# Editing a nanobody against uracil-DNA glycosylase

The target is a bacterial uracil-DNA glycosylase: MSLSCLAPTLNLVHPDWQPHLSTALLAHLDHRLSARLESGETVYPPNPDILRALYDTGPADVKVVILGQDPYHGAGEACGLAFAVRRGIRIPPSLRNIYRELEDSLDISLPAHGDLSAWSHQGVLLLNTVLTVAADQAASHRSLGWQTLTDQLVQAVSSAPGARVFLLWGKDAHAKRHLVDDRRHLVLCAPHPSPLSAWRGFLGCGHFRQANDWLAEQGRLPVNWALEE

The starting nanobody, numbered sequentially along its chain: QVQLVESGGGLVQAGGSLRLSCAASGFTSSINFMAWFRRAPGKEREFVAAIIVSTGETFYTDSVKGRFTISRDHAKNTVSLQMNSLRPEDTAVYYCAAARKNRPYLEDADYWGQGTRVTVSA

In silico complex, binder last:
Amino acid sequence: MSLSCLAPTLNLVHPDWQPHLSTALLAHLDHRLSARLESGETVYPPNPDILRALYDTGPADVKVVILGQDPYHGAGEACGLAFAVRRGIRIPPSLRNIYRELEDSLDISLPAHGDLSAWSHQGVLLLNTVLTVAADQAASHRSLGWQTLTDQLVQAVSSAPGARVFLLWGKDAHAKRHLVDDRRHLVLCAPHPSPLSAWRGFLGCGHFRQANDWLAEQGRLPVNWALEE
Amino acid sequence: QVQLVESGGGLVQAGGSLRLSCAASGFTSSINFMAWFRRAPGKEREFVAAIIVSTGETFYTDSVKGRFTISRDHAKNTVSLQMNSLRPEDTAVYYCAAARKNRPYLEDADYWGQGTRVTVSA
């Protein structure tokens, strides 16, 4: 099967995800995405970054899942990891509130960049439920079929051996709770870190410490949430 | 290339206290996590306490919570385990362990010490 848009990113996906990536669904998504690009849309993130969240670890080695909605739609912002931006890009407001919660709850300082690759390397799955977006048009790709694929990826993580943590922030993420075996995994819900909702209970939620306490109880190495400059 | 050396073990009466130390040497800048494990006679090695070096977060097995405190001395590159209100069932060889970030499980630590014996008499 030839996938003109998705092949570059699929070639970089950790091999243990391959059984969970439906061939028919990928072909459908590739076709629709190709049509958008051929019509002249600028699409974020760049094609090689679309599945970036799946590069560093396989489903069984995921320790924490953090769900985002769709990629940042501004030029140069989306990098393929939910909430993250590349170094040199201004930290977006939601990520600033995530950093504020980390700094307050763990008494640490975080850097002036939004590169979360070090979390991904430790088994934090930073997964948007919709993996592409048209430039300057938030949620513009919500109907392409991404959520069918990303729901399957969440289910693959929930079904893989071992226990892990799911951080579900905001109504869209809360709606995904049914995909998770919450008798085996820790599921933590809070409002979204957006400035519009963070004051309603995201700030002060303590999720990062609770996740680490629970991971240690399950015999997993906790996540070092600190980031280097 | 990290070496871990435990000290501070010994004989103590029930209800007493001991402080264990673990000195780390070698290429310690890659160490992100340090822990204490113990092996009681006839039992498998079990997790006791851990600390994430960069954040200071600490973790304990249930049977030692409130009695044991893990801490790190940055200046001396040591990790300590303060053990209070000791019980006969705390009798074990205590091992220091250290790991880099990318280990999936606590028991898969990269580096281990030789152990220090703690005996708690009734």

All structures and binding effects described here are computed, not measured.

## 1. P104->R

The binder's P104, in CDR3, shares a backbone-to-backbone hydrogen bond with target L221. What does P104->R do?

Computed binding goes up, and this candidate becomes the parent. R104 keeps the backbone bond and adds contact with target D61, while binder E57 now meets target R209. A long, positive side chain probably suits the acidic D61.

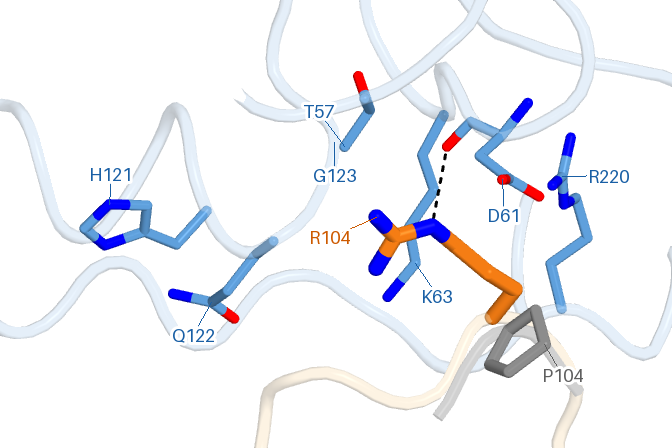
P104->R near target D61, K63 and Q122, with the old side chain gray, the new one orange and target residues blue. In every panel, a dashed line is a polar contact in that particular model; the discussion ignores those that don't recur across predictions.

## 2. F33->L

In CDR1, F33 rests against the target's loop residues L221 and P222. How does F33->L fare?

It scores far above the parent and is carried forward. L33 touches the same two residues, so the contacts alone do not explain the gain. Leucine may fit this hydrophobic spot more comfortably than a bulky ring.

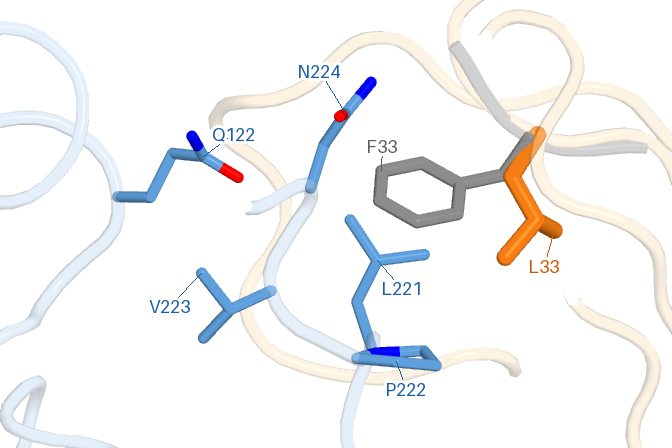
F33->L beside target L221 and P222.

## 3. N32->Q

The binder's N32, also in CDR1, hydrogen-bonds to target N224. What happens when N32->Q lengthens the side chain by one carbon?

The edit is predicted to be very harmful, so N32 stays. Q32 hydrogen-bonds to target Q122 and the backbone of P222 but merely touches N224, and binder K101 loses its contact with N224. The longer amide seems to overshoot a useful partner.

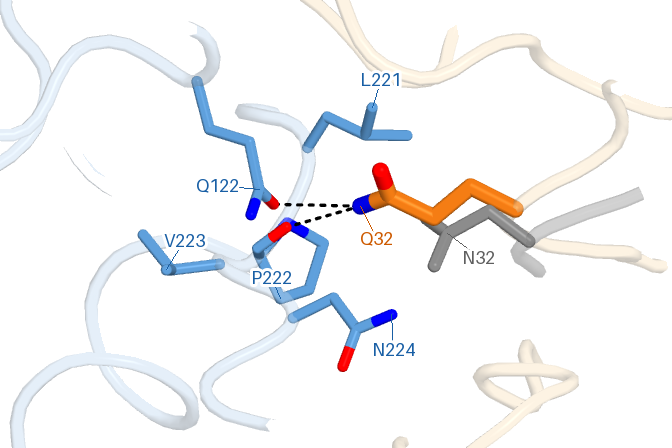
N32->Q among target Q122, P222 and N224.

## 4. R103->Y and L106->R

In CDR3, the backbone of R103 hydrogen-bonds to target K63. Binder L106 lies against target G219, R220 and L221, sharing a backbone bond with G219. What follows from R103->Y with L106->R?

This candidate is expected to be a much weaker binder and is dropped. The nanobody docks differently, with Y103 against target L196 and the backbone of R106 bonded to target S194. Placing a charge where leucine sat may disrupt the original site, though the two edits cannot be separated here.

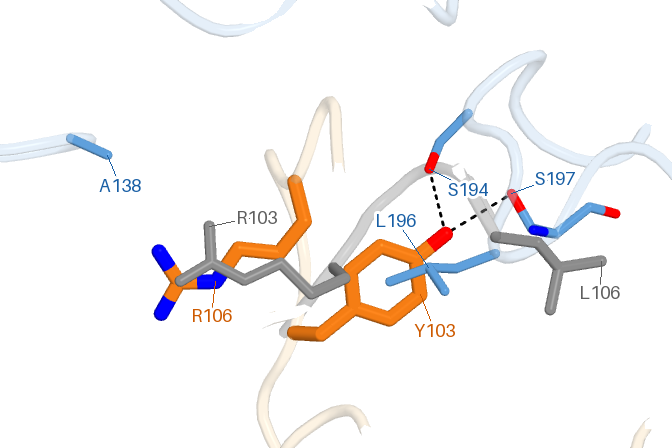
R103->Y and L106->R near target S194 and L196, with the parent laid onto the candidate's pose.

## 5. K101->F and R103->L

CDR3's K101 touches target Q122 and N224, while R103 has its backbone bond to target K63. How does the hydrophobic pair K101->F and R103->L compare?

Computed binding goes down sharply, and the parent stays. F101 keeps only Q122, and L103 just grazes target K63 and L221. Binder N32 gains packing against target N224, and R104 a backbone bond to target R220, apparently without compensating. These polar surroundings may favor lysine at 101, but neither edit is tested alone.

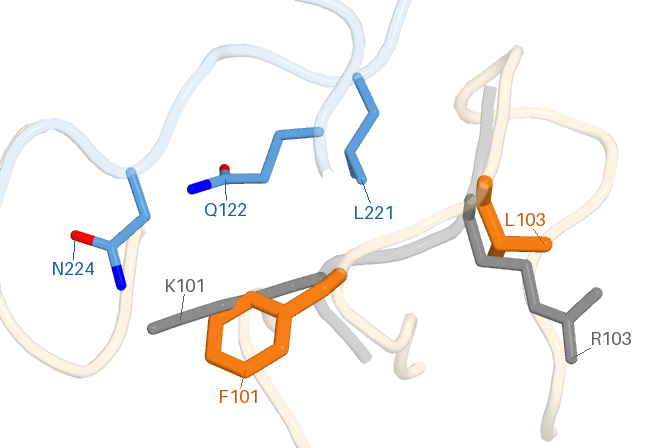
K101->F and R103->L near target Q122, L221 and N224.

## 6. L106->Q

Binder L106 sits along the target loop from G219 to L221. What is the effect of L106->Q, similar in size but polar?

It scores far below the parent and is set aside. No reliable binding position emerges, so there are no new contacts to interpret. The loop probably needs a hydrophobic partner here, since glutamine could in principle make the same backbone bond.

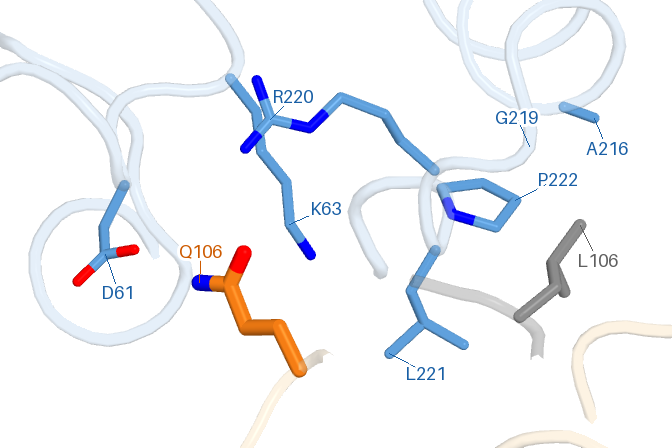
L106->Q laid onto the parent's pose, near target A216, G219, R220 and L221.

## 7. R103->S

Binder R103 hydrogen-bonds through its backbone to target K63. What does shortening it with R103->S do?

The edit is predicted to be harmless, with binding about unchanged, and the parent is retained. S103 makes the same backbone bond, which suggests that the arginine side chain contributes little.

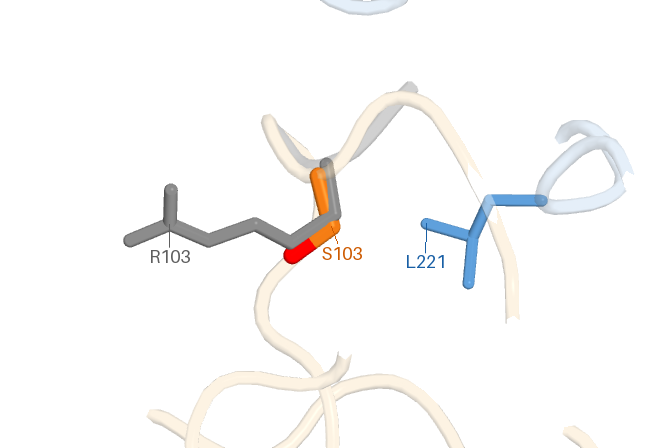
R103->S beside target L221.

## 8. R103->T and E107->R

Binder R103 still bonds to target K63, while E107, also in CDR3, has no lasting contact with the target. How do R103->T and E107->R perform together?

The candidate outperforms the parent in silico and replaces it. T103 only brushes target K63 and L221, R107 finds no steady partner, and binder A99 now touches target L221. These contacts do not clearly explain the gain. CDR3 may settle differently, but neither edit can take the credit alone.

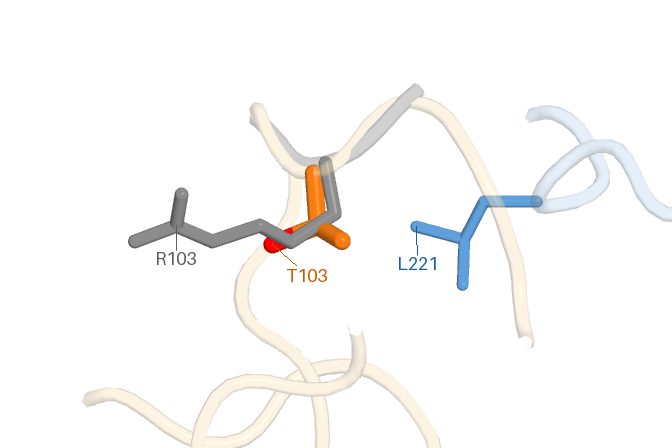
R103->T beside target L221.

## 9. E57->I and T103->R

In CDR2, E57 touches the target's L106 and hydrogen-bonds to its N212, both in helices. Binder T103 skims target K63 and L221. What comes of E57->I with T103->R?

A much weaker binder is expected, with no dependable docking arrangement, and both edits are discarded. Earlier parents tolerate R103, so losing the glutamate's hydrogen bond is the likelier cause, although those parents lack R107.

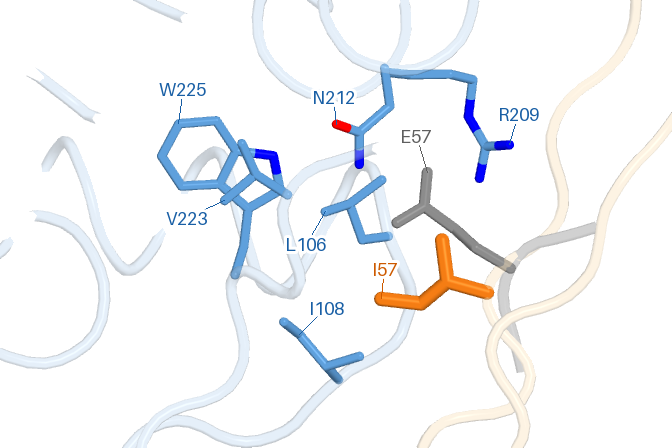
E57->I near target L106, R209 and N212.

## 10. F59->R and R104->W

CDR2's F59 lies against target N212, D213, A216 and P222. Binder R104 forms a salt bridge with target D61 and a backbone bond with L221. Where do F59->R and R104->W leave the design?

It falls far below the parent in silico, and neither edit is kept. The nanobody cannot be placed with confidence. Losing the ring against the helix, the salt bridge or both could be responsible.

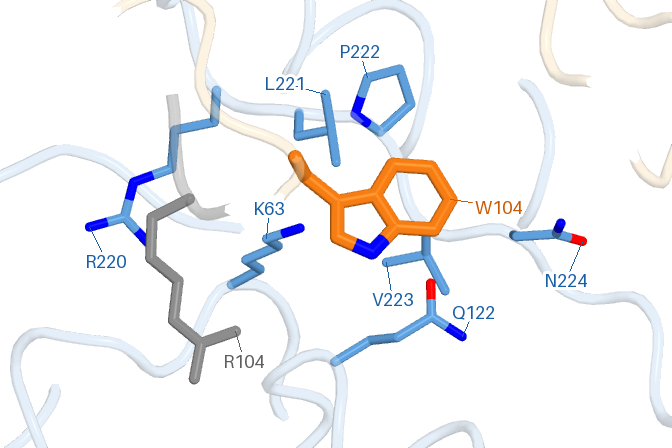
R104->W laid onto the parent's pose, near target K63, Q122 and L221.

## 11. L33->I

Binder L33 contacts target L221 and P222. How does its isomer compare in L33->I?

Computed binding drops steeply, so leucine stays. I33 touches the same pair, but binder A99 loses target L221, and binder Y105 loses a hydrogen bond to target R220. Branching closer to the backbone may nudge CDR3 out of position.

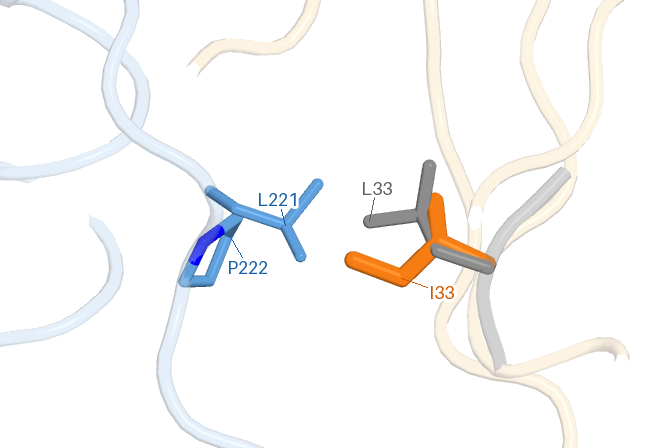
L33->I beside target L221 and P222.

## 12. T55->M

In CDR2, T55 touches target I108. What does the longer side chain of T55->M bring?

This candidate underperforms by a wide margin in silico and is dropped. M55 reaches target L106, I108, N224 and W225. However, binder E57 loses target L106 and sits near the like-charged D213, while binder K101 loses target N224. Methionine's extra contacts seem to come at its neighbors' expense.

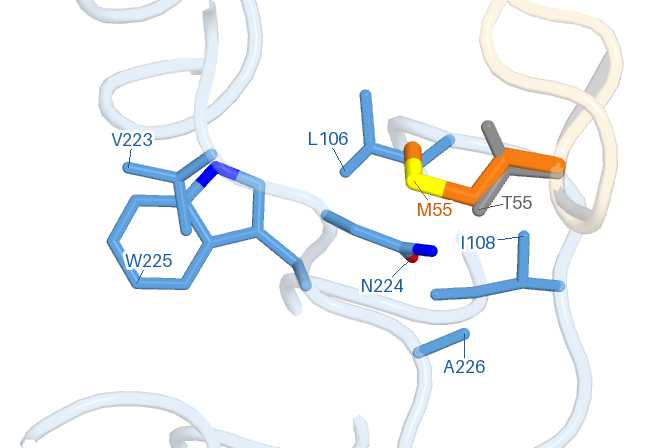
T55->M among target L106, I108, N224 and W225.

## 13. L33->S

The parent's L33 rests on target L221 and P222. What happens with the small, polar side chain of L33->S?

The edit is predicted to be strongly harmful and is not kept. S33 scarcely reaches L221, binder K101 loses target N224, and binder L106 loses target A216. Serine probably leaves the hydrophobic spot underfilled. Together with phenylalanine and isoleucine, it suggests that both size and shape matter here.

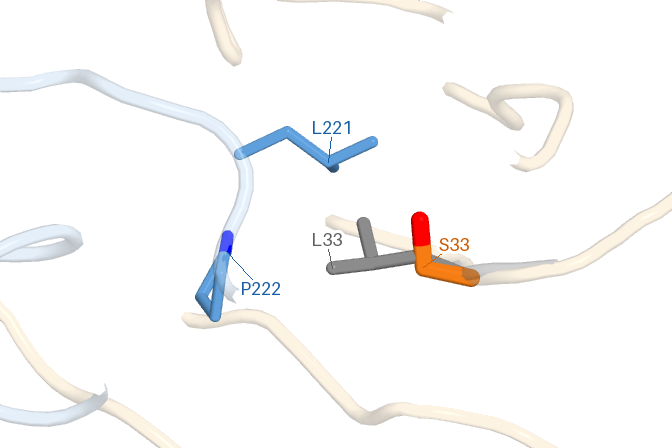
L33->S beside target L221 and P222.

## 14. A99->G and R104->I

CDR3's A99 touches target L221, while R104 pairs with target D61 and bonds to the backbone of L221. What results from A99->G with R104->I?

The candidate scores far below the parent, which stands. No trustworthy binding position is found. Glycine removes a methyl group and may loosen the loop, and isoleucine cannot form a salt bridge, so either edit could contribute.

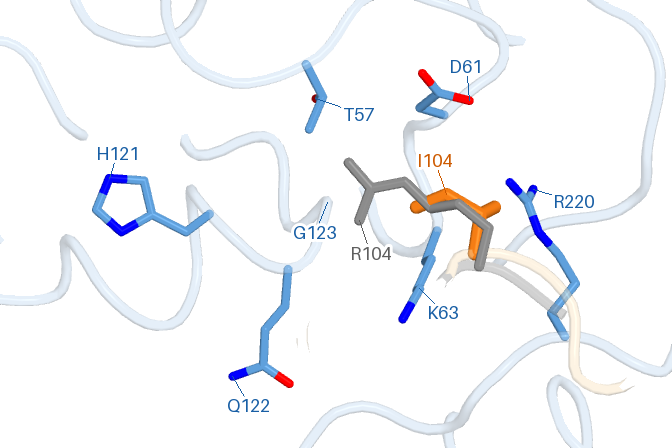
R104->I near target D61, K63 and Q122.

## What the target wants from a binder

The best design is candidate 8, which carries F33->L, R103->T, P104->R and E107->R. It has a confidently modelled interface and is predicted to bind far better than the start.

Its sequence: QVQLVESGGGLVQAGGSLRLSCAASGFTSSINLMAWFRRAPGKEREFVAAIIVSTGETFYTDSVKGRFTISRDHAKNTVSLQMNSLRPEDTAVYYCAAARKNTRYLRDADYWGQGTRVTVSA

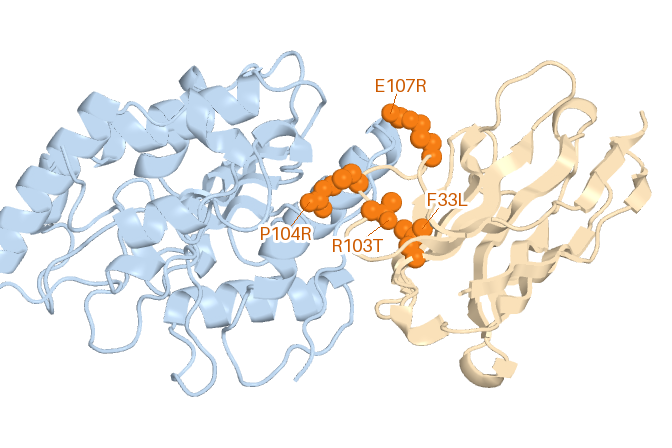
The final complex, with the target pale blue, the binder pale orange and side chains that differ from the start as orange spheres.

The predictions favor a close hydrophobic fit along the target loop from G219 to P222. Binder position 33 does best with leucine, ahead of phenylalanine, isoleucine and serine. Position 106 also favors leucine, with A99 and Y105 adding contacts and the backbones of 104 and 106 hydrogen-bonding to the loop.

Around this core, they favor arginine at binder position 104 for target D61, the short amide of N32 for target N224, and a compact threonine at 55. The best design also keeps E57 bonded to target N212, the ring of F59 on the same helix, and K101 against target Q122 and N224, although these three are tested only in paired edits. Position 103 appears more tolerant.

The predictions argue against polar replacements for the two binder leucines, and against longer side chains at 32 or 55 that gain contacts while disturbing existing ones.